A phenylalanine on one of the target's helices is the landmark of this site, with CDR1 and CDR3 of the starting nanobody both resting against it. The target is a DUF86 domain-containing protein from unclassified Elusimicrobiota, possibly just one domain of it. Every structure and binding effect here is a computed prediction, and none is a measurement.

Target sequence: MLDRERILAKSGELERYLKELDEVFPANIEEYKKIEKKRSCERILQLIIECLIDIAKLFVKNLRLGIPSGENDLLKKLSEAKVLSASSAAALQSMRGFRNILIHDYADVDDALVFKYVMENSGDFDKIRREFLEFLKNGK

Starting nanobody: EVQLVESGGGLVQAGGSLGLSCSASGLNIKKSMMGWYRQAPGKQREFVARILNEYMYKYADTVKGRFTISRDNAKNTVYLQMNSLKPEDTAVYYCSSQDVNFNQYWGQGTLVTVSS

In silico complex, binder last:
Amino acid sequence: MLDRERILAKSGELERYLKELDEVFPANIEEYKKIEKKRSCERILQLIIECLIDIAKLFVKNLRLGIPSGENDLLKKLSEAKVLSASSAAALQSMRGFRNILIHDYADVDDALVFKYVMENSGDFDKIRREFLEFLKNGK
Amino acid sequence: EVQLVESGGGLVQAGGSLGLSCSASGLNIKKSMMGWYRQAPGKQREFVARILNEYMYKYADTVKGRFTISRDNAKNTVYLQMNSLKPEDTAVYYCSSQDVNFNQYWGQGTLVTVSS
């Protein structure tokens, strides 16, 4: 049985992070290179990805899809259960890899890495959120 | 090879409206962060608005609530709807793009004059 209230609460948290990202994400790379903007974007992006993974875990637990052997298995279970499309599951798998880069405390993280990542991938954050909510709306 | 061409500028009285458009060629606006900047005489070019996707669009504080950025991916065109125009909005308006390889492109600009 789906814990609709907890999933909806996590979706609301995600929506706040997406709005925060939009507020701080600059209009060009030169503005992004300011250390303040870079660090804000990095932290918000990490929170977005963690929130998406938390929602994914709630679905696996609530739908009783078994205990995943790892995050790859988590996403496979969601795709097989049609909680996420194959493309969205693949996108979330890629985001997990990027989160691991953000978690490591390296002084030499490419200045433009997060800027390029948001440019290329930000449309998928909301797409995945919508797929989660659509599944929730349709029951099961 | 990349070309951004602005149109829609002109003379308008204060309180009026104008719509600008920016036709792009040599790049795909869906894969770019598109934006509008403006430069009044004797001033530095300043940010007006940018759009990356339907959930990521940002405005300068001076134009919030009056200006709307949008795009039509099928026409490869970006728009700026300017309402409630003020004399201080008088400037040359430039379309810009920023791609994932950090290349930035500019149009030639279109003049907007707001008379009091």
């Amino acid at each position: 049985m789906l814990d609709r209230e907890r999933i909806l609460a996590k979706s609301g948290e995600l929506e706040r992070y997406l709005k925060e990202l939009d507020e701080v994400f600059p209009a060009n790379i030169e503005e992004y290179k300011k250390i303040e903007k870079k660090r804000s974007c990095e932290r918000i992006l990490q929170l977005i990805i963690e929130c998406l993974i938390d929602i994914a875990k709630l679905f696996v637990k609530n739908l009783r899809l078994g205990i995943p052997s790892g995050e790859n298995d988590l996403l496979k279970k969601l795709s097989e259960a049609k909680v996420l499309s194959a493309s969205s599951a693949a996108a979330l798998q890629s985001m997990r890899g990027f989160r691991n880069i953000l978690i490591h405390d390296y002084a030499d993280v490419d200045d433009a890495l997060v800027f390029k990542y948001v440019m290329e991938n930000s449309g998928d954050f909301d797409k995945i959120r919508r797929e989660f909510l659509e599944f929730l709306k349709n029951g099961k | 090879e990349v070309q951004l061409v602005e149109s829609g500028g002109g003379l308008v009285q204060a309180g009026g409206s104008l719509g600008l458009s920016c036709s792009a060629s040599g790049l795909n606006i869906k894969k770019s962060m598109m934006g509008w900047y403006r430069q009044a005489p004797g001033k530095q070019r300043e940010f007006v608005a940018r759009i990356l996707n339907e959930y990521m669009y940002k405005y300068a504080d001076t134009v919030k609530g009056r200006f709307t950025i949008s795009r039509d991916n099928a026409k490869n065109t970006v728009y700026l709807q300017m309402n409630s125009l003020k004399p201080e909005d008088t400037a040359v308006y430039y379309c810009s793009s920023q791609d994932v390889n950090f290349n930035q492109y500019w149009g030639q600009g279109t003049l907007v004059t707001v008379s009091s």

Numbering is sequential along each chain, with no antibody scheme. That phenylalanine is target F115. CDR2 of the binder reaches across to target D22 and S122, while framework Y37 and F47 meet the loop around target A27 and N28. All changes are in the binder, and each round is compared with the parent, the best design so far.

Round 1 is N101D in CDR3, where the asparagine only grazes target K116. The predicted outcome, with the parent as the point of comparison, is a gain. The aspartate also just brushes K116. A negative charge near a lysine may help, but the contacts show no clear cause. D101 is carried forward.

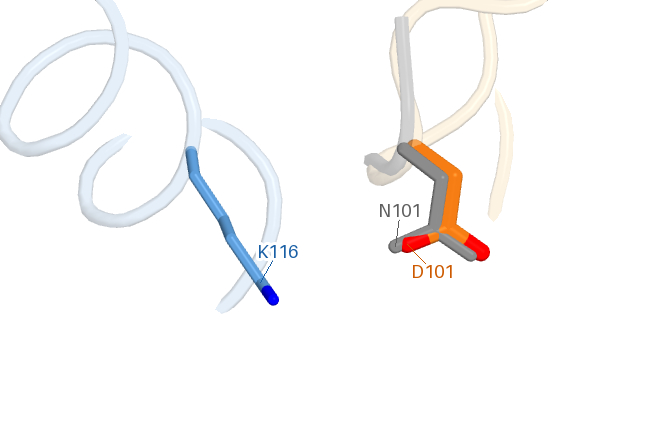
N101D beside target K116, with the old side chain gray, the new one orange and target residues blue. Dashes in these pictures mark polar contacts in a single prediction; the text follows the consensus of the predictions, so the two can differ.

Round 2 is Y55E in CDR2. The tyrosine lies against target D126 and R130 and hydrogen bonds to R130. What this does to predicted binding is reduce it sharply. The variant has no reliable pose, so its contacts can't be read. My inference is that glutamate gives up a broad ring surface and puts negative charge beside D126.

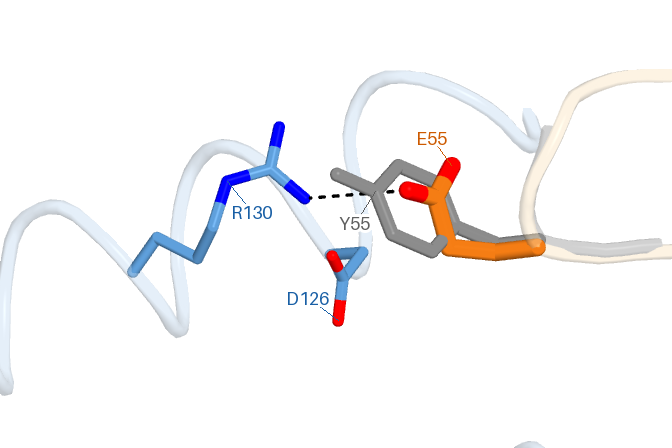
Y55E with target D126 and R130.

Round 3 is L52S, at a CDR2 leucine resting on target V118 and M119. With this change, binding is expected to fall far below the parent's. No convincing complex emerges. Serine is probably too short to cover that nonpolar stretch of helix.

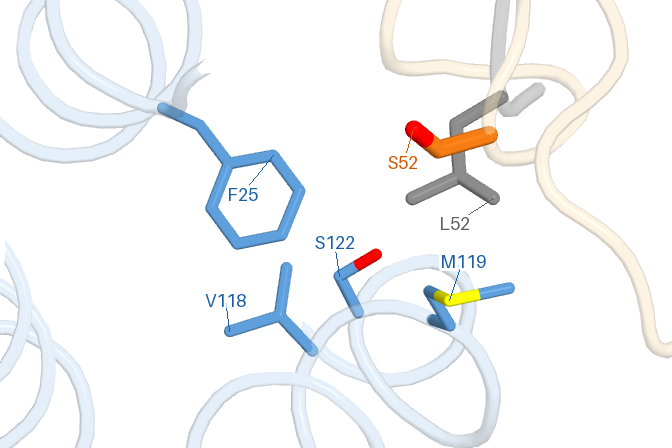
L52S with target F25, V118, M119 and S122.

Round 4 is Q98F in CDR3, where the glutamine sits against target N28 and F115. Q98F weakens predicted binding, and the binder's placement becomes uncertain. A rigid ring may be too bulky for the space between the target's loop and helix.

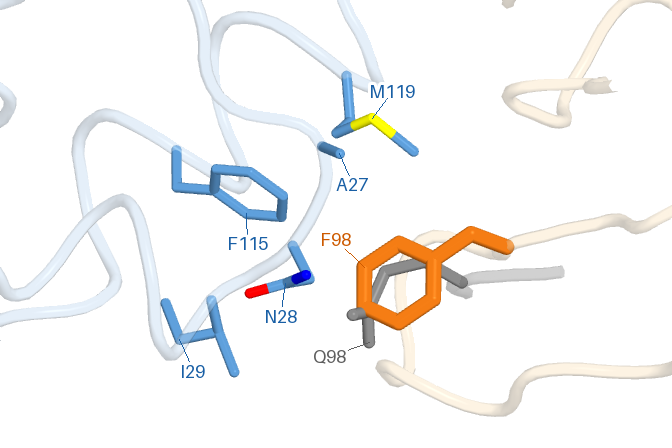
Q98F with target A27, N28, I29, F115 and M119.

Round 5 is S32F, at a CDR1 serine that makes only glancing contact with target M119. The computed outcome against the parent is a loss. The phenylalanine finds no lasting partner, and binder K58 loses its hydrogen bond to the backbone of target E23. The added bulk may shift the binder without contributing any packing.

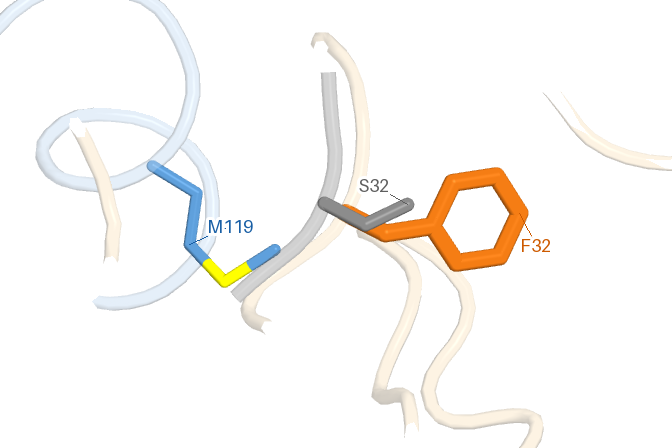
S32F beside target M119.

Round 6 is K58V in CDR2. The lysine donates that hydrogen bond to target E23, but also sits near the like charge of target K37. The predicted effect is to reduce binding severely, and the pose is no longer dependable. Valine removes the repulsion, but it has neither reach nor a side-chain donor, which presumably matter more.

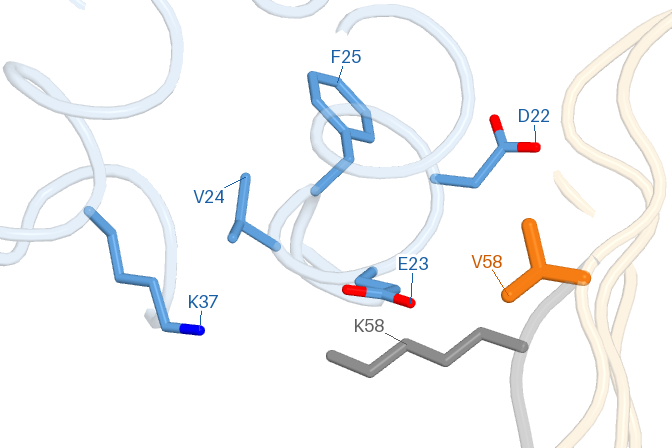
K58V with target D22, E23, V24, F25 and K37.

Round 7 is L52K + F102A. The leucine covers target V118 and M119, and the CDR3 phenylalanine covers target I29, A112 and F115. Binding is expected to drop steeply relative to the parent. There is no trustworthy pose to inspect. Alanine likely leaves a hydrophobic patch bare, but I can't divide the blame between the changes.

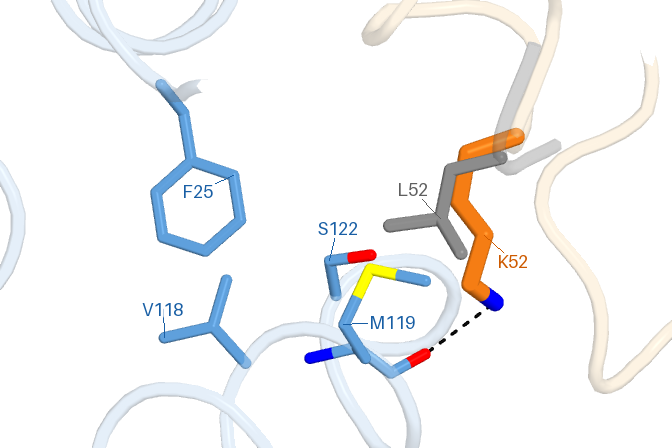
L52K with target F25, V118, M119 and S122.

Round 8 is K58R + F102L. The lysine bonds to the backbone of target E23 near target K37, and the phenylalanine contacts target I29, A112 and F115. The pair strengthens predicted binding. R58 keeps the hydrogen bond and also packs against E23. L102 retains the ring's partners and adds target K116, which binder V100 lets go. Both seem to preserve the useful chemistry in a different shape, though neither can be credited alone. Both join the parent.

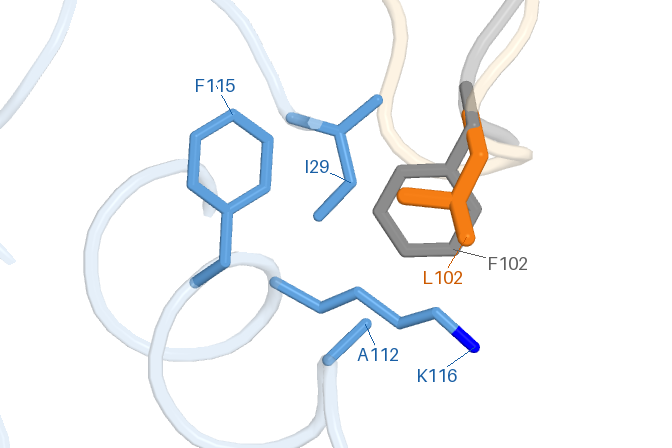
F102L with target I29, A112, F115 and K116.

Round 9 is R50K + L52F + Y55F, all in CDR2. R50 forms a salt bridge with target D22, hydrogen bonds to the backbone of target D22 and F25, and leans on target A27. L52 contacts target V118 and M119, and Y55 contacts target D126. The predicted outcome is a heavy loss, with no credible docking arrangement. Each swap looks mild, but together they disturb much of the CDR2 contact surface, and no single culprit can be identified.

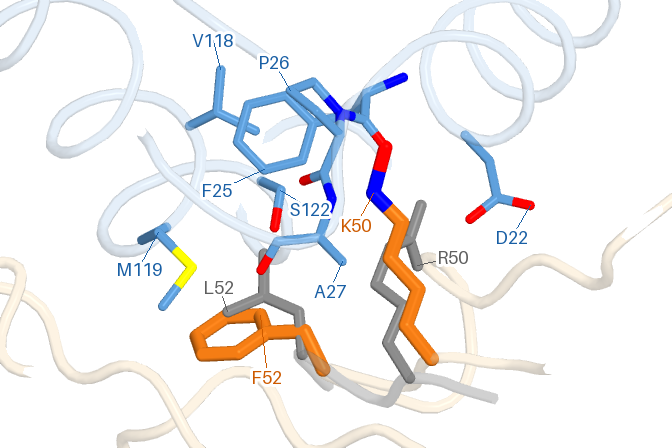
R50K + L52F with target D22, F25, P26, A27, V118, M119 and S122.

Round 10 is Y57R + R58Y + Q98F. Y57 lightly touches target D22, and R58 holds target E23. Q98 contacts target N28, I29 and F115 and hydrogen bonds to the I29 backbone. What the trio does to computed binding is cut it drastically. The pose is unresolved. Q98F was already unfavorable alone, and losing the arginine may compound that.

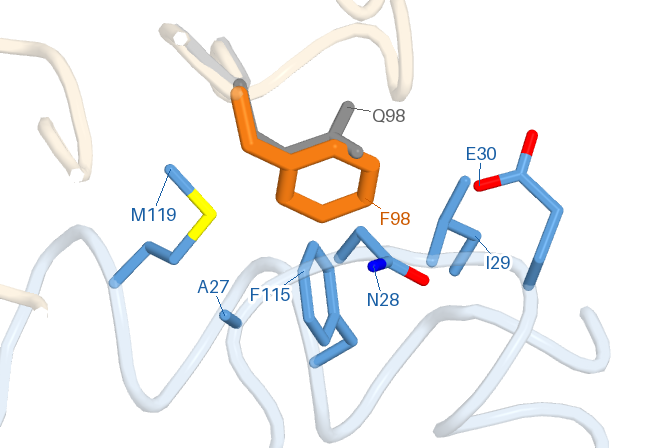
Q98F, with the variant laid onto the earlier design's pose, among target A27, N28, I29, E30, F115 and M119.

Round 11 is L52R, again replacing the leucine on target V118 and M119. Binding is expected to decrease greatly from the parent's level. The arginine lies along M119 and hydrogen bonds to its backbone, but gives up V118. Binder M33 trades target F115 for M119, and binder M56 loses target L21. In this parent, the new bond apparently doesn't pay for the disturbed packing.

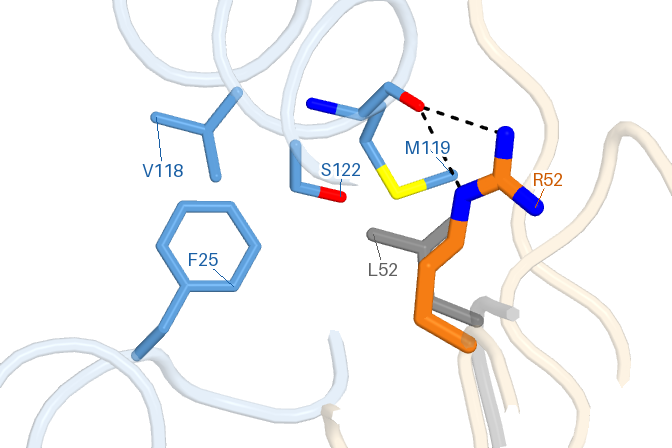
L52R with target F25, V118, M119 and S122.

Round 12 is L102V. The leucine spans target I29, A112, F115 and K116. L102V substantially weakens modelled binding. Valine reaches only I29, and although binder V100 picks up K116, binder R50 slips off target A27. The shorter side chain seems unable to bridge from I29 to the F115 helix.

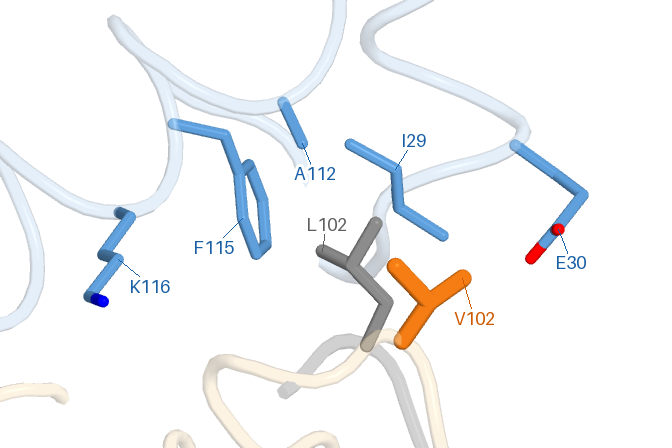
L102V with target I29, E30, A112, F115 and K116.

Round 13 is Y55W, where the tyrosine now rests only on target D126. The predicted outcome relative to the parent is a gain. Tryptophan spreads over target L18, S122, F125 and D126 and hydrogen bonds to the S122 backbone. The indole likely suits this spot because it offers both a larger nonpolar face and an NH donor. W55 is carried forward.

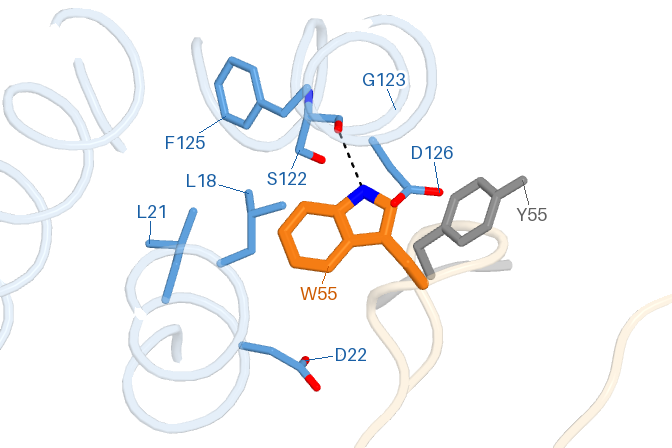
Y55W with target L18, L21, D22, S122, G123, F125 and D126.

Round 14 is L52R + Q98L + D101L. L52 sits on target V118 and M119. Q98 touches target N28, I29 and F115 and bonds to the I29 backbone, while D101 has no stable contact. What this set does to predicted binding is improve it, so all three enter the parent.

R52 again packs against target M119 and bonds to its backbone. L98 keeps the glutamine's packing partners without the hydrogen bond, and L101 remains unengaged. Binder R58 gains a salt bridge to target E31, binder Y37 settles against target N28, and binder M33 moves from target A27 and F115 to M119. Binder W55 loses target F125.

L52R alone was a large predicted loss, so its context evidently matters. Leucine may suit the nonpolar surroundings of position 98, but the accompanying D101L or the newly inherited W55 could also make the difference.

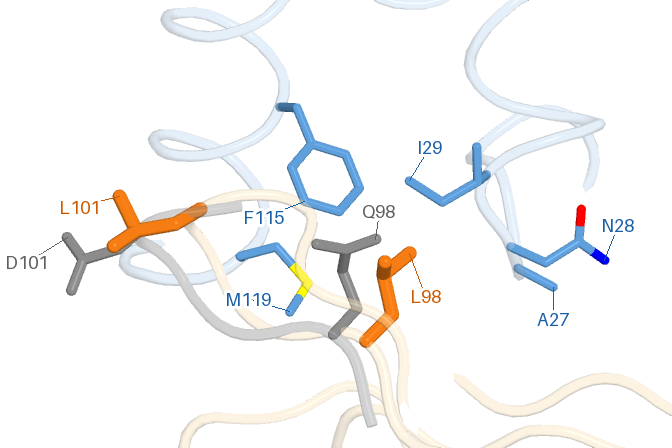
Q98L + D101L with target A27, N28, I29, F115 and M119.

Round 15 is N53L, at a CDR2 asparagine that hydrogen bonds to target S122. Binding is expected to decrease markedly relative to the parent. Leucine touches target S122 and G123 but cannot replace that bond. Binder W55 also loses its bond to S122, and binder Y37 and Q104 lose packing on target N28, though binder M33 regains target A27. The asparagine probably helps hold CDR2 in register.

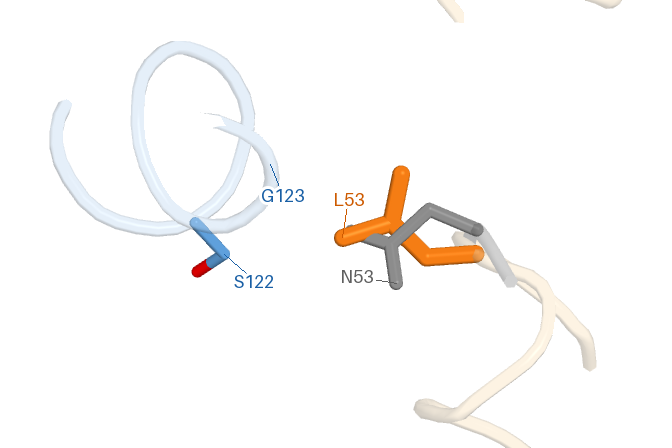
N53L with target S122 and G123.

Round 16 is R50K alone. The arginine pairs with the charge of target D22, bonds to the backbone of target D22 and F25, and contacts target A27. R50K greatly weakens predicted binding. Lysine keeps the backbone bonds and A27 but loses the salt bridge. Binder M33 and R58 gain some packing, while binder Y37 and N53 lose their hydrogen bonds and binder F47 leaves A27. Arginine's broad guanidinium can likely serve the carboxylate and backbone together in a way one amine cannot.

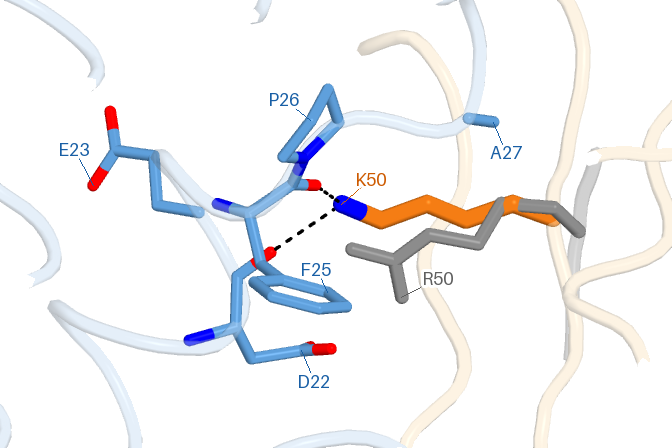
R50K with target D22, E23, F25, P26 and A27.

Round 17 is D99E + L102I in CDR3. D99 skims target F115 and M119, while L102 now contacts target I29, Y32 and F115. The computed outcome against the parent is a large loss, and no well-defined pose remains. Isoleucine branches close to the backbone, as valine does, and may fit poorly here, but the longer acid at 99 could also be responsible.

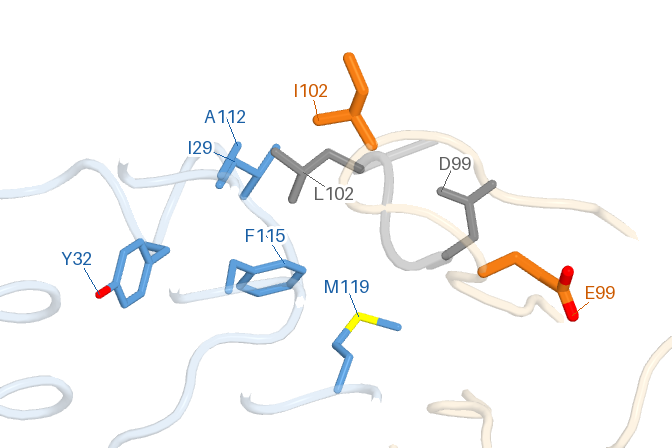
L102I + D99E with target I29, Y32, A112, F115 and M119.

The best design overall comes from round 14. It differs from the start by L52R + Y55W + K58R + Q98L + N101L + F102L, has a confidently modelled interface, and is predicted to bind far better.

Final nanobody: EVQLVESGGGLVQAGGSLGLSCSASGLNIKKSMMGWYRQAPGKQREFVARIRNEWMYRYADTVKGRFTISRDNAKNTVYLQMNSLKPEDTAVYYCSSLDVLLNQYWGQGTLVTVSS

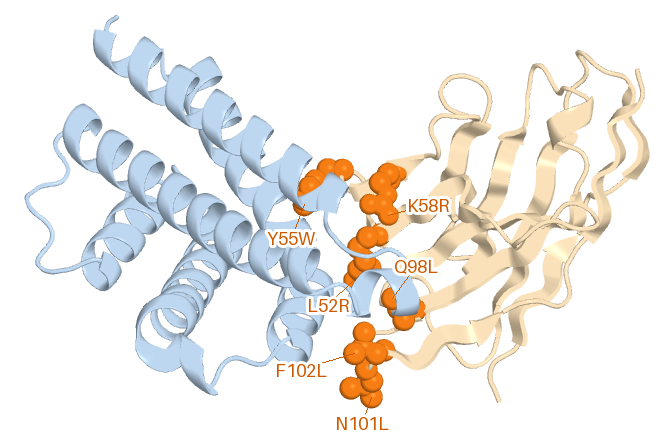
The final complex, with the target pale blue, the binder pale orange and side chains that differ from the start as orange spheres.

The predictions favor long, positively charged hydrogen-bond donors against the target's acidic stretch: arginine at binder 50 for target D22 and the nearby backbone, and arginine at 58 for target E23 and E31. Around target S122, they favor asparagine at 53 and tryptophan at 55, which also reaches target L18 and D126. The patch around target I29 and F115 suits medium-sized nonpolar side chains, with leucines at 98 and 102, although each arrived alongside other changes. Position 52 needs enough length to cover target M119, and arginine is favored there only in the final combination. Binder M33, M56, Y37 and F47 supply supporting contacts in the final design, while 101 shows no clear contact requirement.

The predictions argue against lysine at 50, serine at 52, leucine at 53, glutamate at 55, valine at 58 or 102, and phenylalanine at 32 or 98. Keeping the same charge or hydrophobic character is not enough at this site, where reach and shape also appear to matter.